# Fitting a nanobody to ribosomal protein bS6

A tyrosine in a loop, next to a stretch of beta sheet, is the landmark of this site on bS6, a small ribosomal subunit protein from Spirochaetota. The binder is a 119-residue nanobody. All structures and binding effects here are computed estimates that experiments would have to confirm.

Target: MTKYEMMIVFDEDELAFDQCKEFLYTTLKNSDVKITEEKDMGMKDLAYEINRKKRGHYYLLNIEADSKKLLDVQKLFKISKCVLRYINLNAEE

Starting binder: QVQLVESGGGLVQAGGSLRLSCAASGYTRGIDGMGWYRQAPGKERELVAGIYLFDGDTYYADSVKGRFTISRDNAKNTVYLQMNSLKPEDTAVYYCAADDFRYPDSYYWGQGTQVTVSS

Co-folded model of the target and the binder:
């Protein structure tokens, strides 16, 4: 289990925020990811627009996970209507 | 803290090319959005091009699409702006900017590099 800092930018125009949070929690749980801290940062301007969208809902997490299982999580994030952007940074270096 | 250093500005004739570089140094682990703004005298600073370093997505202002290309060197935390088919209207001070995804309300700015396009 490795510690990561995770950021997700949700696209609330497509699906309600509560639906996107449920997708996030289910996806992480199914990959045995442990959430150790989370912070709802709210709606913020994107540095550059993505898919003609200028804002997104930022959600920051500290997690513990197996690196191989996080690859599966990333694949699901890439195809989800909920996720504009996803970053996962190894906190242990 | 993060420091941004621009280079590559100068004087060029219309139709010519320049390549700008921006190197990030310091505590750069969370730097993700990097890009270029420009400001001509008496005008507001405008976003020209940007790149998200973690996934490679790019953005271009309509005024530069097809002429400018932003790219990155992942090994050096460096972003480049290739500017082709330059016009006098591209004359401005070009600023590199970056953000850290962990502190989304904060931007880091370089000192700027002058680009002058003569007719």

Residues are numbered sequentially along each chain, without an antibody numbering scheme. The landmark is the target's Tyr48, and the nearby strands present nonpolar Met7, Ile87 and Leu89 among charged Glu5, Lys44 and Arg85. The nanobody meets this surface mainly with its binding loops, CDR1, CDR2 and CDR3. Each design changes the binder and is compared with the baseline, the best design so far.

Design 1. If the binder is given D32K, it is predicted to bind far worse. Asp32 in CDR1 forms a salt bridge with the target's Arg85 and rests against its Ile87. With lysine, no reliable binding pose emerges, plausibly because a positive charge now faces another.

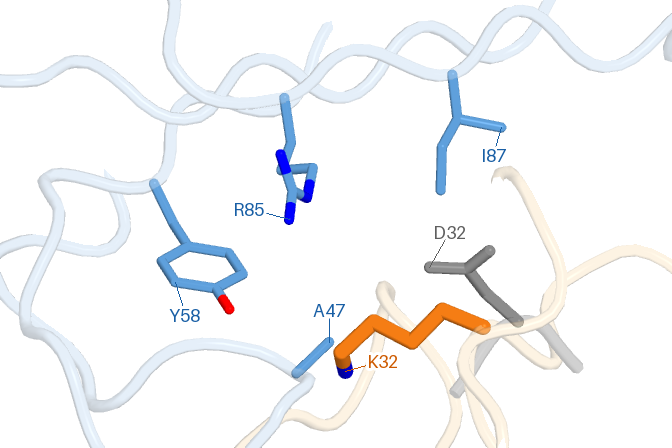
D32K, with the old side chain in gray, the new one in orange, and target residues Ala47, Tyr58, Arg85 and Ile87 in blue. Here and below, any dashes link polar atoms that lie close in one sampled model; some don't hold up in repeat predictions, and the text doesn't count them.

Design 2. The change is F101S. Predicted outcome: a large loss of affinity. Phe101 in CDR3 covers the target's Met7, Ile87 and Leu89. Serine is probably too small and polar for this greasy patch, and the binder can no longer be placed with confidence.

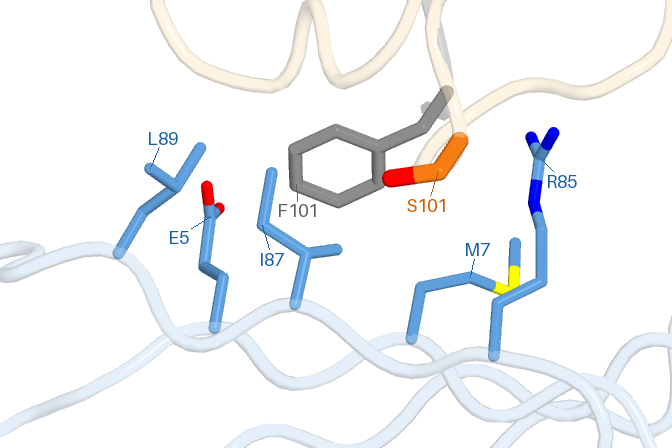
F101S beside target residues Glu5, Met7, Arg85, Ile87 and Leu89.

Design 3. Introducing D99V is expected to raise binding greatly. Asp99 in CDR3 only grazes the target's Ala47, and valine makes no lasting contact, although the binder's Asp105 now also leans on its salt-bridge partner, target Lys44. These contacts hardly explain the gain. One possibility is that an unpaired charge near the interface is costly. Val99 joins the baseline.

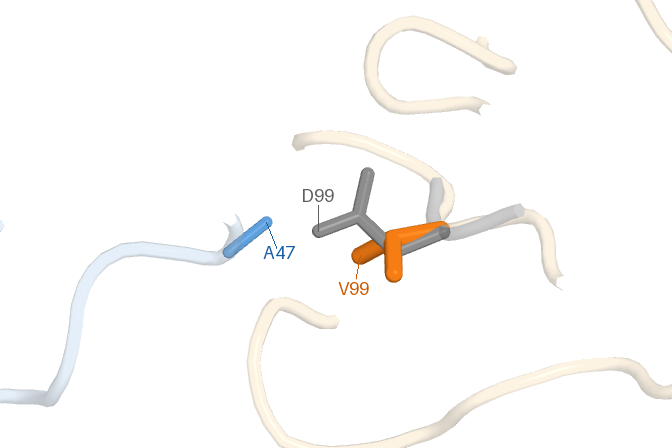
D99V beside the target's Ala47.

Design 4. When introduced together, D32E+Y52I severely impair predicted binding. Tyr52 in CDR2 hydrogen-bonds to the target backbone at Ala47 and Tyr48, and nestles against those residues, Ile50 and Arg85. Isoleucine retains only the packing with Tyr48 and Arg85. Glu32 keeps the bridge to Arg85 but leaves target Ile87, while binder Arg29 gains a bridge to target Glu93. Either change could be responsible for the loss.

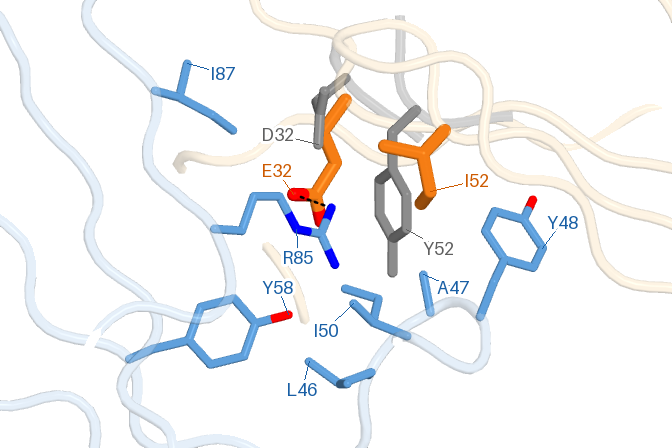
D32E+Y52I with target residues including Ala47, Tyr48, Ile50, Arg85 and Ile87.

Design 5. Against this target, G35K makes for a worse binder in the prediction. Gly35 in CDR1 hydrogen-bonds through its backbone to target Tyr48. Lysine touches target Ala47 instead, and Tyr48 also loses its hydrogen bonds to the binder's Met34 and Tyr52 and its contact with framework Leu47. The long side chain seems to unseat the target loop.

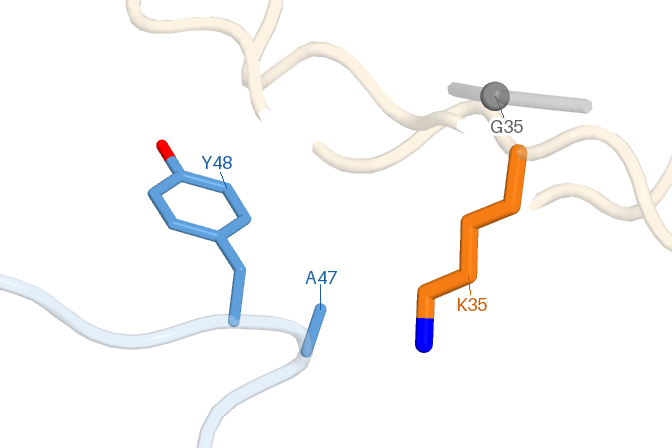
G35K beside the target's Ala47 and Tyr48.

Design 6. Taken alone, Y52D is predicted to make the binder hold far less tightly than the baseline. Aspartate trades the tyrosine's whole network for a salt bridge to target Arg85. The pose shifts: binder Leu47 slides from target Tyr48 to Glu49 and Ile50, and although binder Val99 now meets Tyr48, the backbone bonds from Met34 and Gly35 break. A charge pair appears a poor substitute for the ring and its hydroxyl.

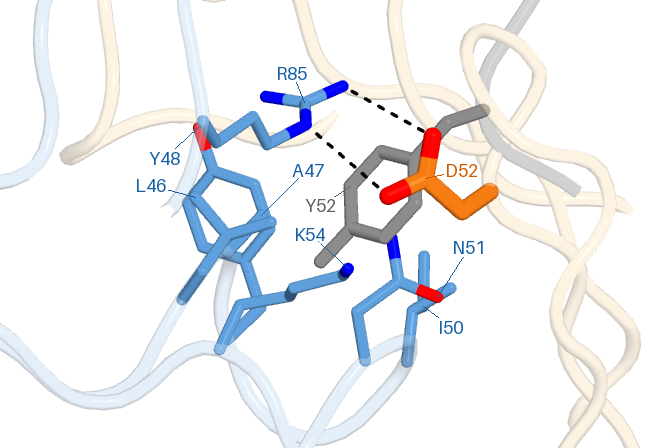
Y52D with target residues including Ala47, Tyr48, Ile50 and Arg85.

Design 7. Given Y52S+P104I, the binder is expected to bind far worse. Serine lacks the reach that lets Tyr52 span the target's loop and Arg85, while isoleucine replaces a rigid CDR3 proline seated against target Met41, Lys44 and Tyr58. No dependable pose results, and the two effects cannot be separated.

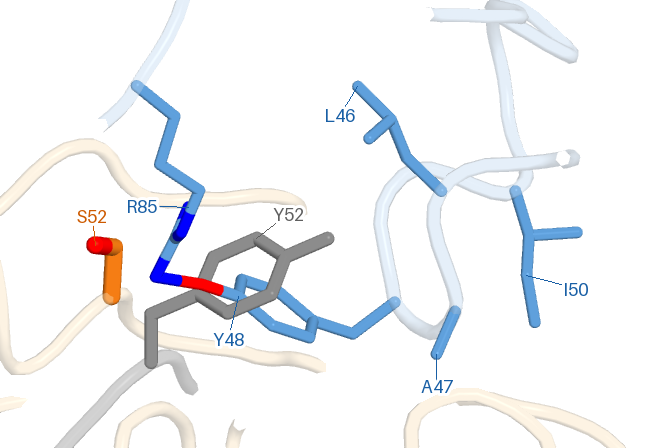
Y52S beside target residues Leu46, Ala47, Tyr48, Ile50 and Arg85.

Design 8. Next comes D32Y. Predicted outcome: a steep drop in affinity. Tyrosine removes the charge that pairs with target Arg85 and puts a bulky ring where aspartate meets target Ile87. Either could explain why the modelled complex becomes uncertain.

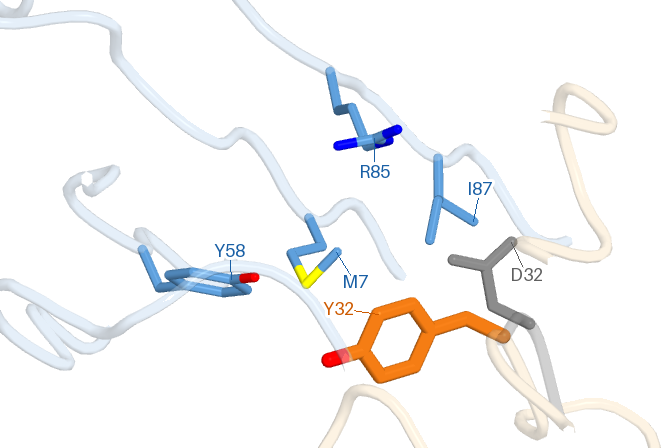
D32Y beside target residues Met7, Tyr58, Arg85 and Ile87.

Design 9. Introducing D32G lowers computed binding sharply. Glycine gives up the salt bridge and only brushes target Ile87. The binder's Asp57 picks up target Arg85, but its Tyr52 gains contact with Ile87 while losing its hydrogen bonds to the target loop. Since glycine adds no bulk, crowding cannot explain every loss at position 32. Aspartate may also help keep Tyr52 in register.

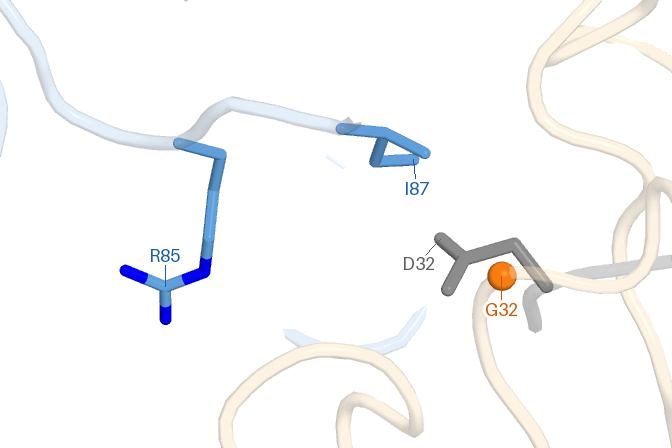
D32G beside the target's Arg85 and Ile87.

Design 10. When introduced into this binder, G33A+D57I improve predicted binding. Gly33 scarcely reaches target Tyr48, whereas alanine's methyl group sits against it. Asp57 has no steady partner in the baseline, whereas isoleucine meets target Ile50. Both add nonpolar contact with the target loop, so neither can claim the credit alone. Both are carried forward.

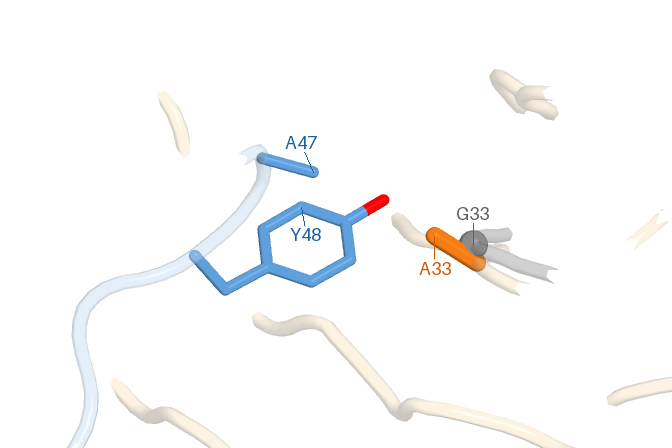
G33A beside the target's Ala47 and Tyr48.

Design 11. G35K+Y107W make for a far worse binder, as modelled. In the baseline, Gly35 bonds to target Tyr48, and Tyr107 in CDR3 skims target Ala47. Enlarging both leaves no trustworthy pose, perhaps through crowding of that loop, though this design alone cannot apportion the effect.

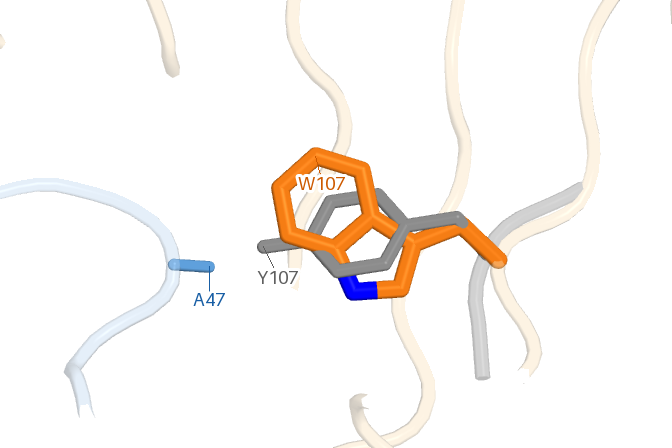
Y107W near the target's Ala47, with the variant laid onto the earlier design's pose.

Design 12. Taken alone on the current baseline, G35K gives a variant expected to bind far less tightly. Again the binder finds no convincing placement, so the lysine is enough to cause a large loss without Trp107. Together with design 5, this suggests that the close backbone approach to target Tyr48 leaves little room at position 35.

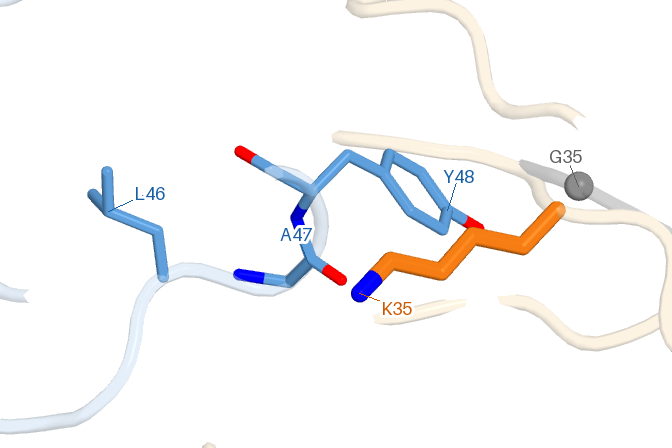
G35K near the target's Leu46, Ala47 and Tyr48, with the variant laid onto the earlier design's pose.

Design 13. If the binder is given V99N, it is predicted to bind better. Neither side chain touches the target steadily, so the contacts offer no explanation. Since polar asparagine beats valine, the gain in design 3 may owe more to removing a charge than to adding nonpolar surface. Asn99 enters the baseline.

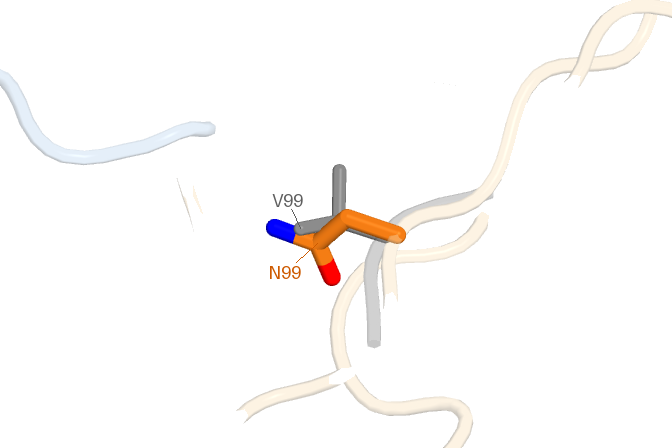
V99N, with no target residue close enough to be drawn.

Design 14. The change is D105G. Predicted outcome: loss of affinity. Asp105 in CDR3 lies against target Lys44 and pairs with its charge. Glycine does neither, which probably accounts for the result. The binder's Phe101 also loses touch with target Glu5, and a new bridge from binder Arg29 to that glutamate does not make up the difference.

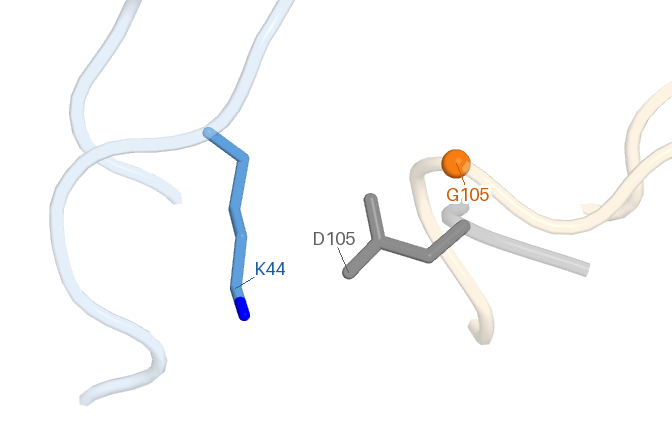
D105G beside the target's Lys44.

Design 15. Introducing G30L is expected to lower binding. Gly30 in CDR1 grazes target Leu89, and leucine manages only glancing contact with it and target Glu5. Binder Phe101 gains contact with target Leu60, but binder Arg102 loses its salt bridge to Glu5. The added bulk seems to disturb a charge pair while burying little itself.

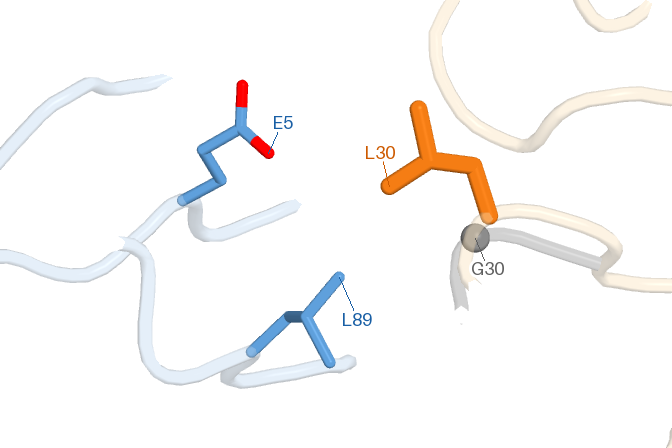
G30L beside the target's Glu5 and Leu89.

Design 16. Introduced together, G50L+P104Y greatly impair modelled binding. Gly50 in CDR2 lightly touches target Tyr48, while leucine presses on target Leu46 and Ala47. Tyr104 keeps the proline's contact with target Met41 but drops Lys44 and Tyr58. The binder shifts and finds new contacts around the loop, at the cost of its Asp32 bridge to Arg85 and its Ala33 and Met34 contacts with Tyr48. Either larger residue could drive the move.

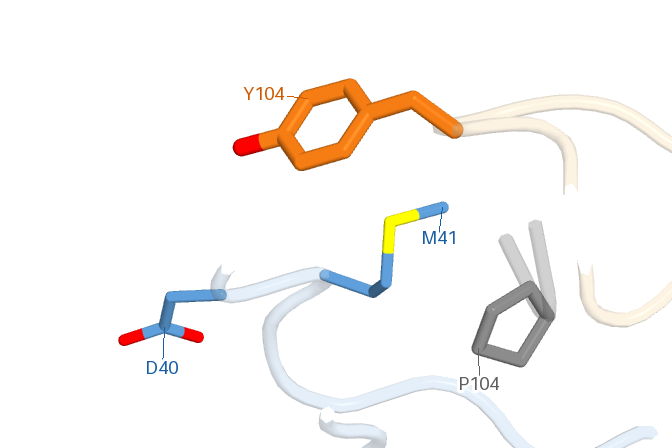
P104Y near the target's Asp40 and Met41, with the old binder laid onto the new pose.

Design 17. Against this target, F54H makes for a binder predicted to be weaker. Both rings lie on target Ile87 and Leu89, and the variant even adds contacts from binder Arg29 to target Glu5 and from binder Tyr107 to target Ala47. The contacts alone do not explain the loss, but the smaller, more polar histidine may suit this nonpolar surface less well.

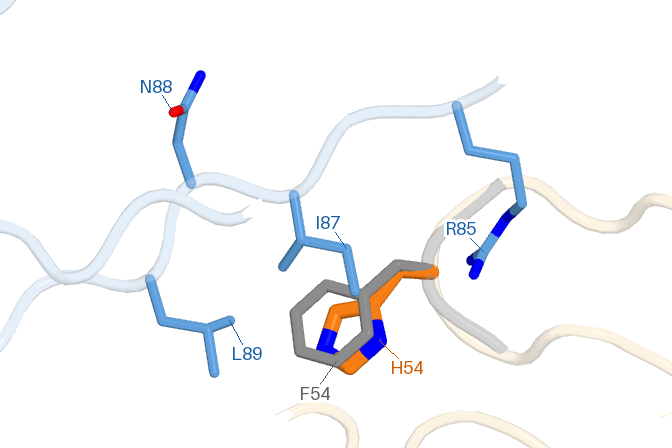
F54H beside target residues Arg85, Ile87, Asn88 and Leu89.

Design 18. Taken alone, the Y59K variant is expected to bind less tightly than the baseline. Tyr59 in CDR2 rests on target Tyr48 and Glu49. Lysine keeps both contacts and adds a salt bridge to Glu49. Elsewhere, the binder's Tyr37 and Tyr107 gain contact with the loop, while its Phe101 leaves target Glu5. A charge pair that competes with water may be worth less here than a broad aromatic face.

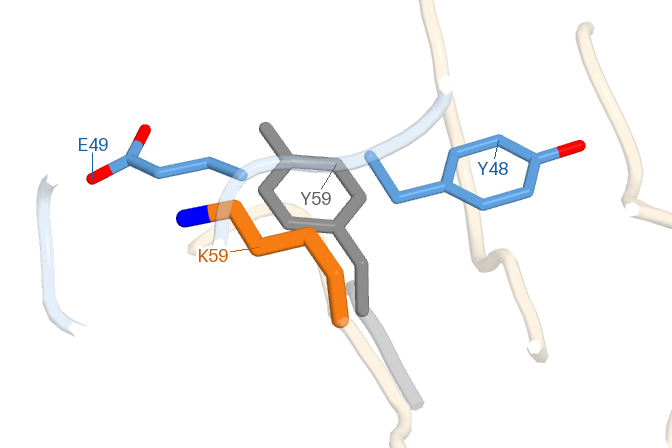
Y59K beside the target's Tyr48 and Glu49.

The best overall is design 13, which carries G33A+D57I+D99N relative to the start. Its interface is modelled with confidence, and it is predicted to bind far better than the starting nanobody.

Final binder: QVQLVESGGGLVQAGGSLRLSCAASGYTRGIDAMGWYRQAPGKERELVAGIYLFDGITYYADSVKGRFTISRDNAKNTVYLQMNSLKPEDTAVYYCAANDFRYPDSYYWGQGTQVTVSS

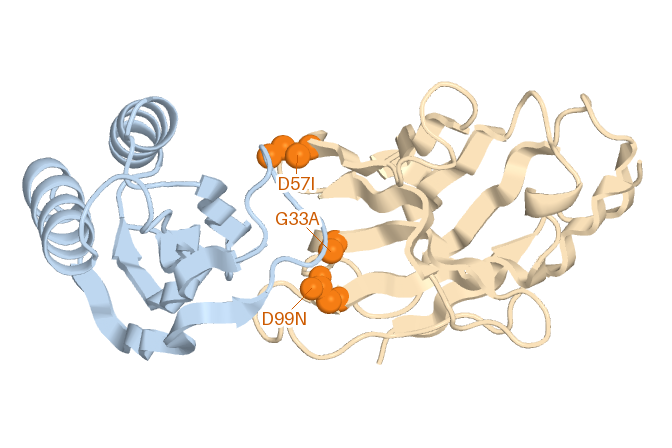
The final complex, with the target in pale blue, the binder in pale orange and the side chains that differ from the start as orange spheres.

What does bS6 want from a binder? Around its Tyr48 loop, the predictions favor a close fit: binder Tyr52 for hydrogen bonds and packing, Gly35 to let the backbone approach, and an aromatic ring at 59. The nonpolar Ala33 and Ile57 help as a pair. Over the target's Met7, Ile87 and Leu89 patch, phenylalanine is favored at binder positions 54 and 101.

The predictions also favor keeping the binder's Asp32 paired with target Arg85, its Asp105 with target Lys44 and probably its Arg102 with target Glu5. Position 99 does better uncharged, with asparagine the best of those tried. They argue against replacing Asp32 or Tyr52, adding long side chains at 30 or 35, enlarging 50 and 104 together, and trading a well-seated tyrosine for a new salt bridge.